# Antibody Recognition of an Actinomycete Acyl Carrier Protein

The target was an acyl carrier protein from Actinomycetes, a member of a family of small proteins that carry intermediates in fatty acid and polyketide synthesis. The site was an acidic, largely helical surface with exposed aliphatic side chains, and the binder was an antibody Fv. All structures and effects on binding were computed from models of the interface, not measured.

Target sequence: MAYSEKEILDGLAEIIDEIAGVPAAEVTPEKSFVDDLDIDSLSMVEIAVAAQDKFGVEIPDDQLKDLKTVQDVINYIQK

Starting heavy and light chains: VH: EVQLVQSGAEVKKPGESLKISCKASGYTRPIPGHGWVRQMPGKGLEWMGIIYPSIGGTRYSPSFQGQVTISADKSISTAYLQWSSLKASDTAMYYCARRSRKKYYFQYWGQGTLVTVSS VL: DIQMTQSPSSLSASVGDRVTITCQASQDEEIYINWYQQKPGKAPKLLIYDASSLGTGVPSRFSGSGSGTDFTLTISSLQPEDIATYYCQQLSLNLPWTFGQGTKVEIK

In silico complex, binder last:
């Protein structure tokens, strides 16, 4: 099933808020997980697992390393 | 201030069920994850698992997968740890904990619930 | 699974002594180390996260260091209130996340 960019962003923001406690409003496409949101790698693994479940995609650990921004994850999910 | 208050000590027999609770208060925003840690008598700490109630995600340590159930009721800020059939080896202190924001460590801890399982 | 071996399992030191506790991981994966203090009859308290970052309200006499498989908690000048058991905890990208066996610190 295809998701719009907005649907993916909204879902990611909710997941990031629940797992890492970053307010959903701060989660915008240009934000870097590490540099802007200050999220550690362990929280990113949990975020990725939740995103896989929500959007029906697989994000292997070796590809997760390359997803630096929220937009990167949006692009990955839209493939 | 953030407080985690656990349910009281339990004395049970093998084969009985049990559900213990951990209620959080003093938060102004939803906090990340409810975790559980076991400490057997005279032993160290063991991470059991964590639940994220809004998204329903639960992660268990492999040795506890299928042995306990971690659940939560977000409406009352309460997490639960549950056994369907207790064993004597379940005798331990059980701590609830909440992880910190952004970085993964347990910032907040409950007072512990002592569970004693003996014939 | 990554096992954490703490050394020593117990120690006795005088007030003012420098105390060093080590933790060794069985495998060199990308791991994150937290250190907790547990006083008798109390819940654990975070001291150090991510190997070297000091937890909120933790006295500056506590410090953490290390990388790879070898990590150290140091108390620069032991105080009477530091009587406790100290635990390292490793977190990796894969489960399980394990604690060390603990180090019991006493004042002699």
């Amino acid at each position: 099933m295809a998701y719009s960019e907005k649907e993916i962003l909204d879902g990611l923001a909710e997941i990031i808020d629940e797992i890492a406690g970053v307010p959903a409003a701060e989660v915008t496409p240009e934000k870097s997980f590490v540099d802007d949101l200050d999220i550690d790698s362990l929280s990113m693994v949990e975020i990725a697992v939740a995103a896989q479940d929500k959007f029906g995609v697989e994000i292997p650990d070796d590809q997760l390393k390359d997803l630096k921004t929220v937009q990167d994850v949006i692009n990955y999910i839209q493939k | 201030e953030v407080q985690l208050v656990q349910s009281g000590a339990e004395v049970k027999k093998p084969g009985e069920s049990l559900k213990i609770s951990c209620k959080a208060s003093g938060y102004t925003r939803p906090i990340p994850g409810h975790g559980w840690v076991r400490q057997m008598p005279g032993k160290g700490l063991e991470w059991m698992g964590i639940i994220y109630p809004s998204i329903g995600g639960t992660r268990y340590s492999p040795s506890f997968q299928g042995q306990v159930t971690i659940s939560a009721d977000k409406s009352i800020s309460t997490a639960y740890l549950q056994w369907s059939s207790l064993k004597a080896s379940d005798t331990a202190m059980y701590y609830c904990a909440r992880r910190s924001r952004k970085k993964y460590y347990f910032q907040y801890w409950g007072q512990g619930t002592l569970v004693t399982v003996s014939s | 699974d990554i096992q954490m071996t703490q050394s020593p399992s117990s120690l006795s030191a005088s007030v003012g002594d420098r105390v060093t506790i080590t933790c060794q991981a069985s495998q060199d994966e990308e791991i994150y180390i937290n250190w907790y203090q547990q006083k008798p009859g109390k819940a654990p308290k975070l001291l150090i996260y991510d190997a070297s970052s000091l937890g909120t309200g933790v006295p500056s006499r506590f410090s953490g260091s290390g990388s790879g498989t070898d990590f150290t908690l140091t108390i620069s000048s032991l105080q009477p209130e530091d009587i406790a058991t100290y635990y390292c905890q490793q977190l990796s990208l894969n489960l399980p996340w394990t604690f060390g066996q603990g180090t019991k610190v006493e004042i002699k």

Numbering runs sequentially along each chain, and binder residues are marked heavy or light. Each trial was compared with the working design, the best found up to that point, which was initially the starting Fv.

## Trial 1

Heavy R59->G removed a CDR-H2 arginine that lay against target E46 and formed a salt bridge with it. Relative to the working design, the change sharply lowered predicted affinity. No reliable complex emerged. Glycine offers neither charge nor side-chain packing, and both probably mattered beside this glutamate.

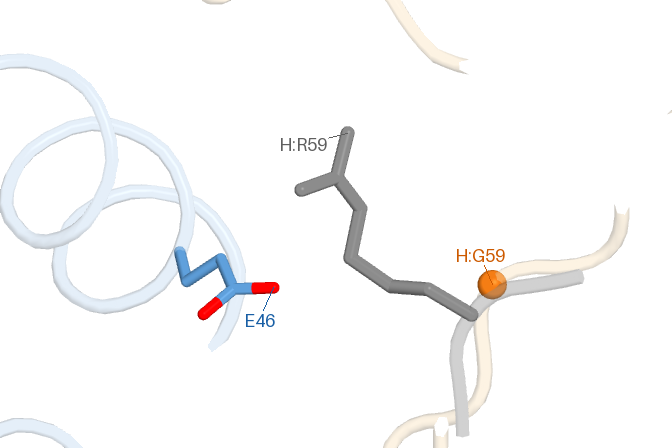
Heavy R59->G near target E46, overlaid on the earlier pose, with the old side chain gray, the new one orange and target residues blue. In every panel, a dashed line is a polar contact in that particular model; the description keeps to bonds found in a majority of the models.

## Trial 2

In heavy H34->N/R101->K, the CDR-H1 histidine had no persistent target contact, while the CDR-H3 arginine rested on target G21. The pair seemed to diminish predicted affinity. The binding geometry became uncertain, leaving the responsible change unidentified.

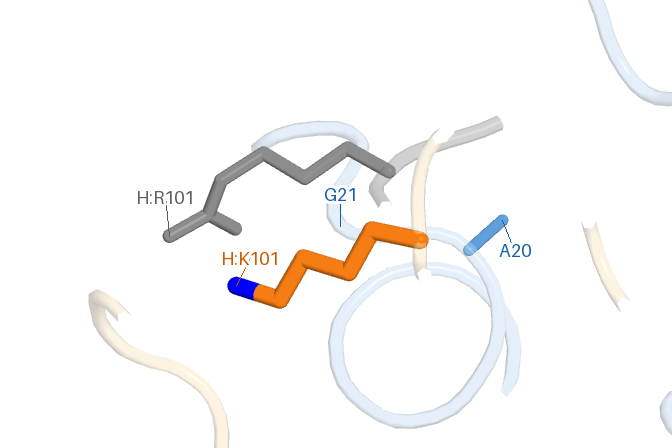
Heavy R101->K beside target A20 and G21.

## Trial 3

Heavy I55->P replaced a CDR-H2 isoleucine nestled against target I15, E18 and I19. Taken on its own, it appeared to disfavor binding in the model. No dependable pose was found. Proline has less reach and constrains the backbone, so it may have covered this partly hydrophobic helix face poorly.

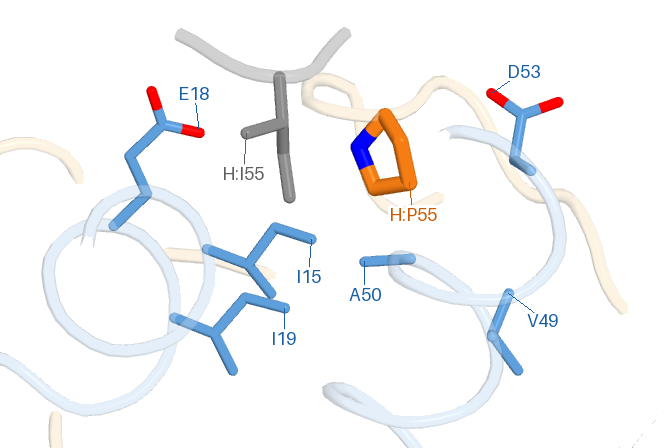
Heavy I55->P with target I15, E18, I19, V49, A50 and D53.

## Trial 4

Heavy R101->K/light L91->G altered the arginine on target G21 and a CDR-L3 leucine touching target L42. With these changes, predicted affinity fell steeply. The Fv could not be placed with certainty. Losing the leucine-to-leucine contact was a plausible cause, although it was not tested alone.

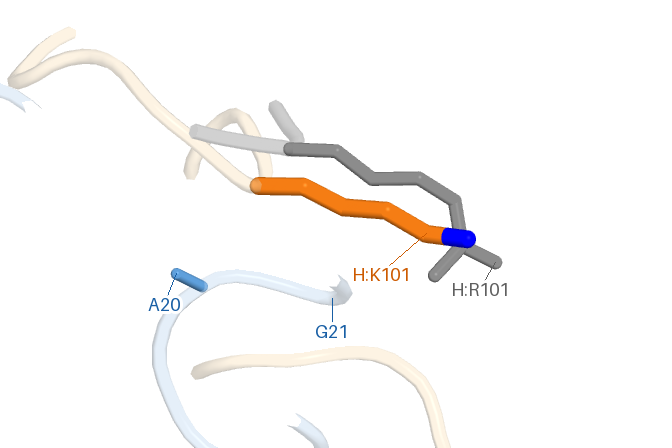
Heavy R101->K near target A20 and G21, overlaid on the earlier pose.

## Trial 5

Heavy P32->Y/Y52->D/I55->T/Y104->R spanned all three heavy loops. Heavy P32 had grazed target residues 18 to 21, and heavy I55 had covered target I15, E18 and I19. Heavy Y52 had lain against target E18 and I19 and hydrogen-bonded to E46, while heavy Y104 had touched target L42 and bonded through its backbone to D40.

The computed consequence for complex formation was a large loss. No pose was well defined. An aspartate between target glutamates would probably be repelled, but the other changes may also have contributed.

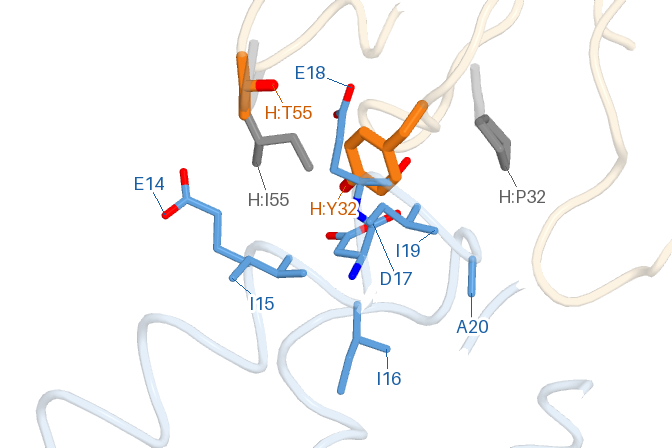
Heavy P32->Y/I55->T along target residues 14 to 20, overlaid on the earlier pose.

## Trial 6

Heavy P32->R/Y52->V/Y104->R/light N94->D revisited the same proline and tyrosines, and altered a CDR-L3 asparagine that skimmed target D61. The variant's predicted affinity was far lower than that of the working design. Its orientation was unresolved. Valine could not supply the tyrosine's hydrogen bond to target E46, one possible liability among several.

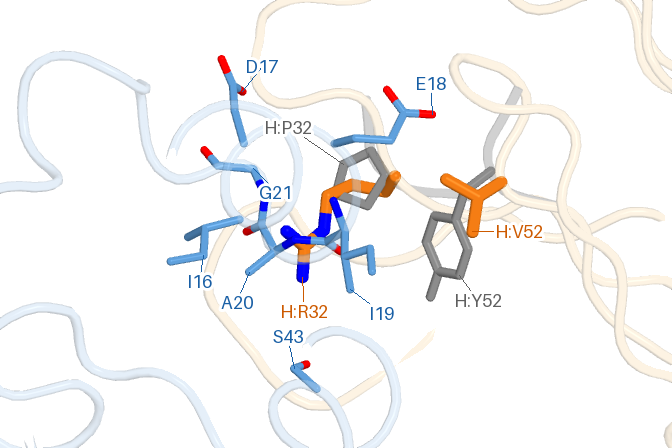
Heavy Y52->V/P32->R near target residues 16 to 21 and S43, overlaid on the earlier pose.

## Trial 7

Heavy Y104->R/light Y32->R exchanged two tyrosines bordering target L42; the light one, in CDR-L1, also hydrogen-bonded to target S41. Against the same baseline, the pair lowered predicted affinity. No trustworthy complex resulted. Despite the target's overall acidity, this leucine may have suited aromatic neighbors better than charged ones.

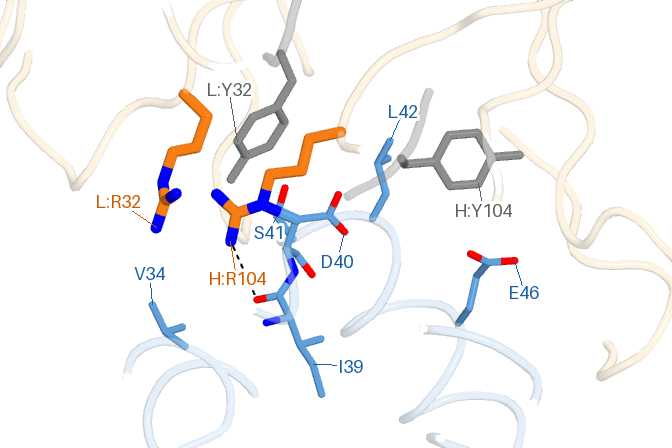
Heavy Y104->R/light Y32->R around target D40, S41 and L42.

## Trial 8

Heavy R99->L replaced a CDR-H3 arginine that formed a salt bridge with target E46 and hydrogen bonds to target S43 and the I19 backbone. The change seemed to diminish predicted affinity greatly. The model settled on no clear arrangement, probably because leucine could satisfy none of these polar partners.

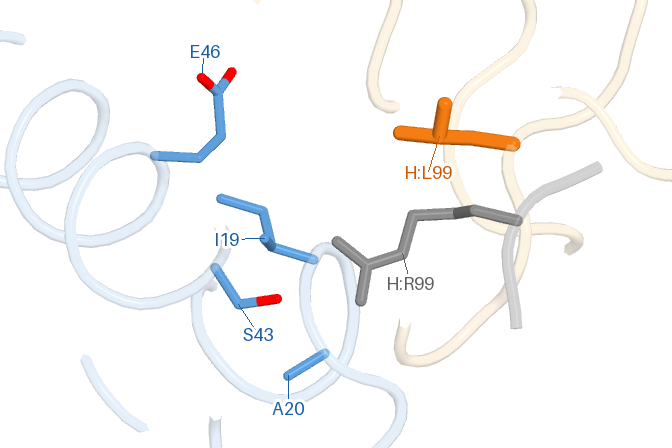
Heavy R99->L among target I19, A20, S43 and E46.

## Trial 9

Heavy P53->L/light N94->V changed residues only marginally in contact with target E18 and D61, respectively. Together they appeared to disfavor binding strongly in the prediction. The pose was indeterminate, and such faint contacts did not explain the loss. The proline may have helped shape CDR-H2.

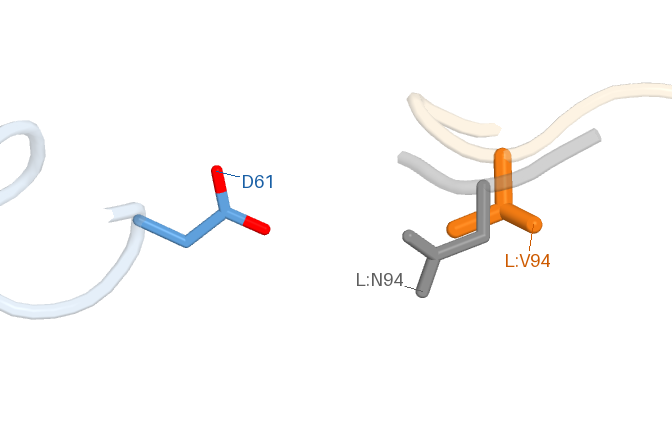
Light N94->V near target D61, overlaid on the earlier pose.

## Trial 10

Heavy R99->I returned to the arginine linking target I19, S43 and E46. With this modification, predicted affinity fell sharply. Again no credible pose emerged. The matching results for leucine and isoleucine suggested a need for charge and hydrogen bonding that aliphatic bulk could not meet.

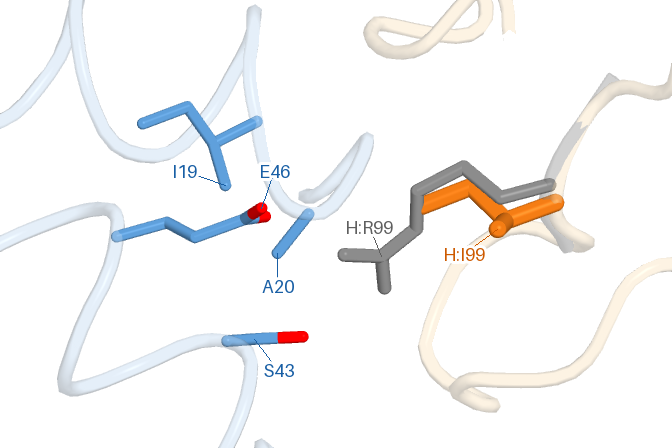
Heavy R99->I among target I19, A20, S43 and E46, overlaid on the earlier pose.

## Trial 11

Heavy P32->A/S54->R altered the proline skirting target residues 18 to 21 and a CDR-H2 serine hydrogen-bonded to target E18. The computed result for complex formation was a gain, and this variant became the working design.

Heavy R54 formed a salt bridge with target D17 while retaining packing and a backbone bond to E18; heavy A32 only brushed E18. Heavy R29 lost its bonds to target D17 and G21, and heavy I55 traded packing on target E18 for a backbone bond to it and contact with E14. A cation probably suited this acidic helix, though the two changes were not separated.

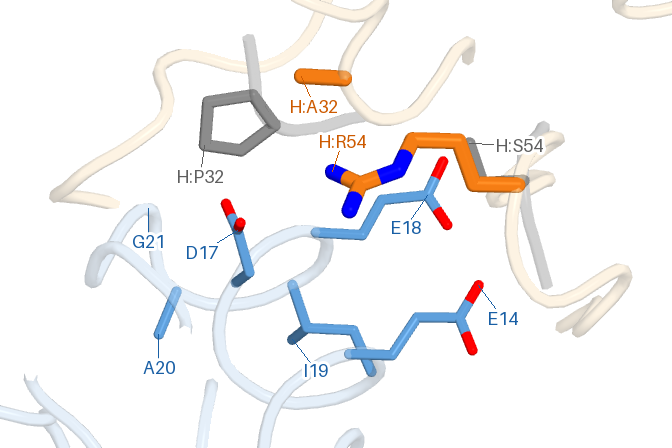
Heavy S54->R/P32->A beside target E14, D17, E18 and I19.

## Trial 12

Heavy A32->S/R101->K changed the alanine near target E18 and the arginine on target G21. Compared with the new working design, the variant's predicted affinity was lower. Both replacements kept their predecessors' contacts. Heavy I55 exchanged its backbone bond to target E18 for packing, while heavy R29 regained target D17 and heavy K102 bonded to the target A20 backbone. These mixed shifts offered no clear explanation.

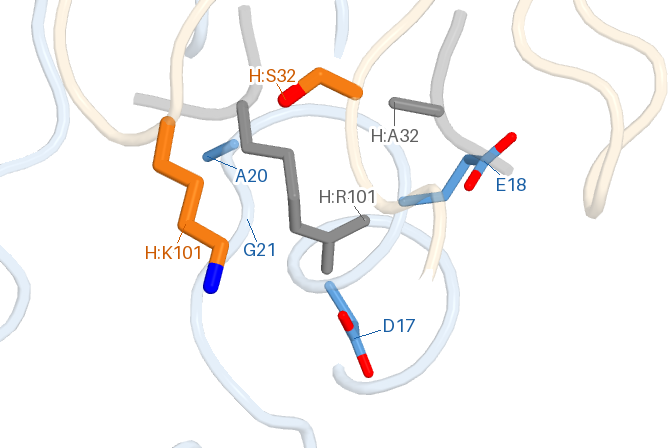
Heavy R101->K/A32->S with target D17, E18, A20 and G21.

## Trial 13

Heavy K103->R/light L91->P/S92->R/L93->I chiefly remodelled CDR-L3. Light L91 had touched target L42, and light L93 had covered target S41, L42 and V45. Heavy K103 and light S92 had only grazed target D40 and L42, respectively.

The set greatly lowered predicted affinity relative to the working design. Light P91 still met target L42, but light I93 now lay on target V45 and V49, away from S41 and L42. Neither arginine gained a firm partner. Poorer coverage of target L42 may have contributed.

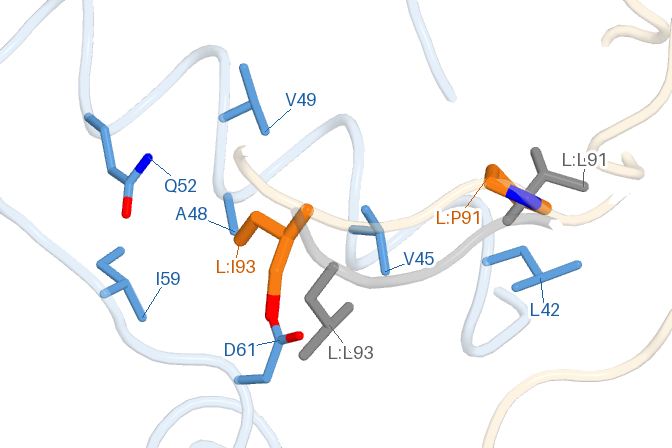
Light L93->I/L91->P near target L42, V45 and V49, with the earlier binder overlaid on the new pose.

## Trial 14

Heavy P53->I/R54->S/R101->K/light W97->Y altered the proline near target E18, the arginine paired with target D17, the arginine on target G21, and a CDR-L3 tryptophan against target L42. The combination seemed to diminish predicted affinity severely.

Heavy I53 and S54 hydrogen-bonded to target E18, and heavy K101 to the target D17 backbone. However, the salt bridge from heavy position 54 disappeared, and light Y97 left target L42, merely brushing E46. These losses, or removal of the proline, may have outweighed the new bonds.

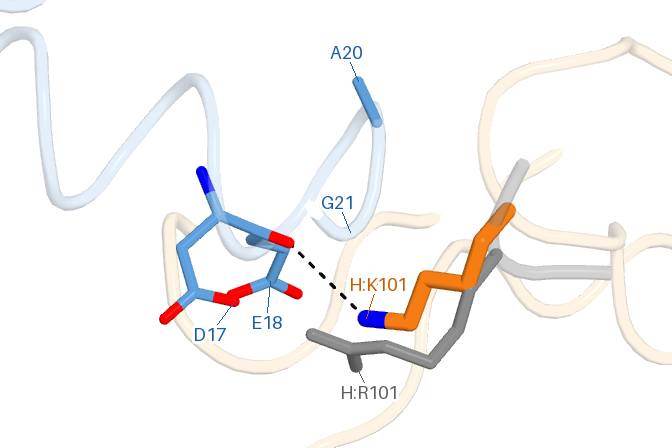
Heavy R101->K beside target D17, E18, A20 and G21.

## Trial 15

Light L93->Q replaced the leucine covering target S41, L42 and V45. By itself, it appeared to disfavor modelled binding. Glutamine retained only target V45, and heavy R99 lost its salt bridge to target E46. Like isoleucine earlier, glutamine failed to cover target S41 and L42, suggesting that leucine's shape mattered alongside its hydrophobicity.

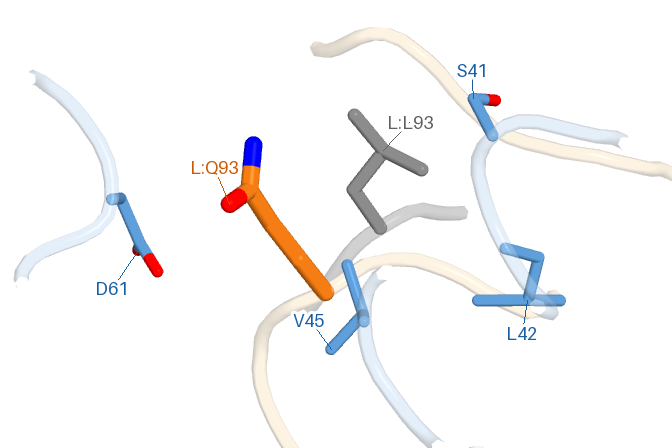
Light L93->Q with target S41, L42, V45 and D61.

## Trial 16

Heavy A32->S/G57->H/R101->K/K102->G combined the changes of trial 12, near target E18 and G21, with two others. Heavy G57, in CDR-H2, had made no lasting contact, and heavy K102, in CDR-H3, had skimmed target A20 and D40. With this set, predicted affinity rose, and all four changes entered the working design.

Heavy H57 reached target V49, A50 and D53, with heavy R59 also meeting V49. Heavy G102 made a backbone-to-backbone hydrogen bond with target I19, heavy K101 formed a salt bridge with target D17, and heavy S32 bonded to the target E18 backbone. Heavy R54 and I55 lost their backbone bonds to that glutamate.

Since heavy A32->S/R101->K alone had fared worse, the difference lay in adding heavy G57->H/K102->G. Histidine probably extended the interface, while glycine may have let CDR-H3 settle closer; their shares remained unknown.

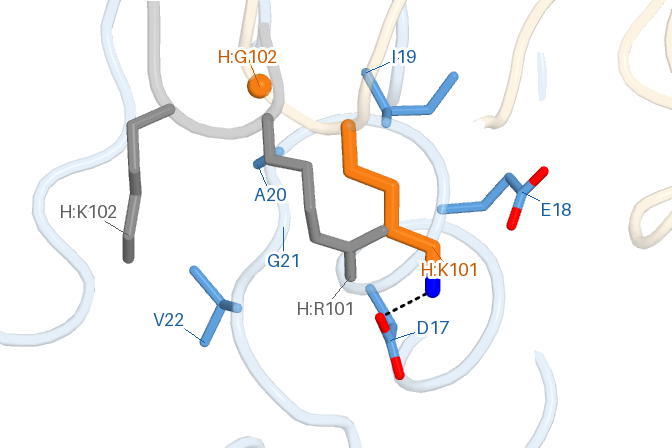
Heavy R101->K/K102->G along target residues 17 to 22.

## Trial 17

Heavy T58->I changed a CDR-H2 threonine with no sustained target contact. The computation showed essentially no difference in complex formation, and the threonine was retained. Isoleucine also made no contact, consistent with a position outside the interface.

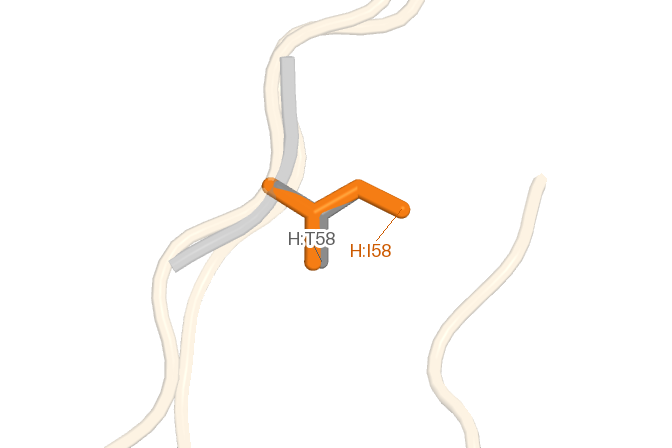
Heavy T58->I, with no target residue near enough to be drawn.

## Trial 18

Heavy Y104->H replaced the CDR-H3 tyrosine, which by now lay against target L42 and S43 and hydrogen-bonded to the latter. The variant's predicted affinity was higher than that of the working design, and the change was kept.

Histidine hydrogen-bonded to target D40 and lay against D40 and L42, while light L91 gained contact with L42. Hydrogen bonds from heavy R99 to target I19 and from light Y32 to target D40 were lost, as was the salt bridge between heavy R59 and target E46. The compact, polar ring probably suited this boundary between an aspartate and a leucine.

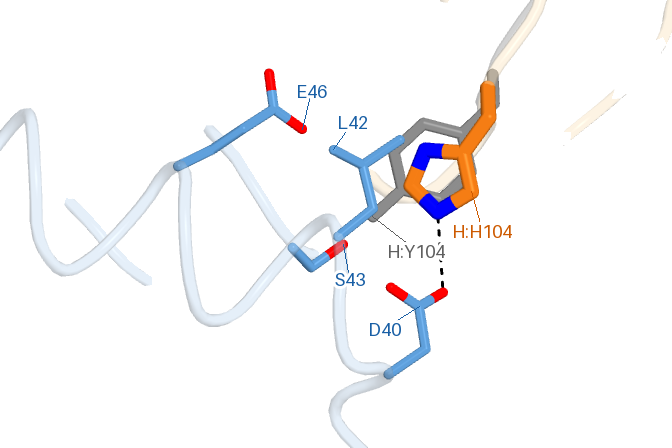
Heavy Y104->H with target D40, L42, S43 and E46.

## The resulting design

The best design overall carried heavy P32->S/S54->R/G57->H/R101->K/K102->G/Y104->H and an unchanged light chain. Its predicted binding was far better than that of the starting Fv, and its interface was modelled with confidence.

Final sequences: VH: EVQLVQSGAEVKKPGESLKISCKASGYTRPISGHGWVRQMPGKGLEWMGIIYPRIGHTRYSPSFQGQVTISADKSISTAYLQWSSLKASDTAMYYCARRSKGKHYFQYWGQGTLVTVSS VL: DIQMTQSPSSLSASVGDRVTITCQASQDEEIYINWYQQKPGKAPKLLIYDASSLGTGVPSRFSGSGSGTDFTLTISSLQPEDIATYYCQQLSLNLPWTFGQGTKVEIK

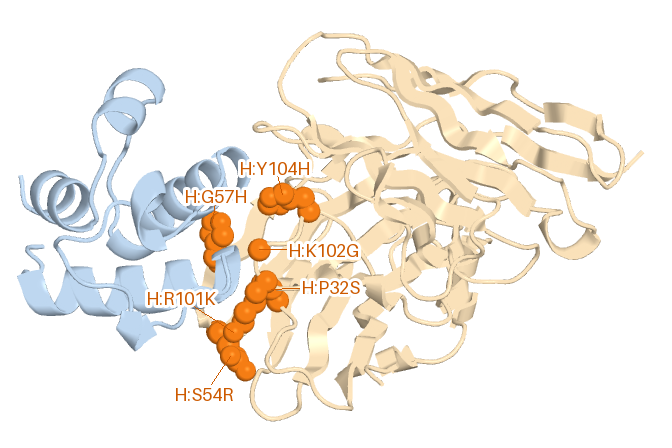
The final complex, with the target pale blue, the binder pale orange and side chains differing from the start as orange spheres.

## What the target favored

The predictions favored charged and polar partners for the target's acidic residues. Target E46 was best served by arginine at heavy 99, with heavy Y52 supplying a hydrogen bond. Target D17 and E18 were met by heavy K101, S32 and R54, with glycine at heavy 102 bonding to the target I19 backbone, although these arrived in groups. Histidines suited the flanks, at heavy 104 beside target D40 and, less certainly, at heavy 57 beside target D53.

The nonpolar patches favored close packing: heavy I55 on target I15 and I19, and light Y32, L91 and L93 around target L42. Heavy R59 ended against target V49, so its length may have mattered as well as its charge.

The predictions argued against aliphatic residues at heavy 99, glycine at heavy 59, proline at heavy 55 and glutamine at light 93. On combined changes only, they also discouraged replacing heavy Y52, heavy P53 or light L91, and placing arginines around target L42. Positive charge appeared useful where it met a particular carboxylate, while the target's exposed aliphatic residues favored nonpolar cover.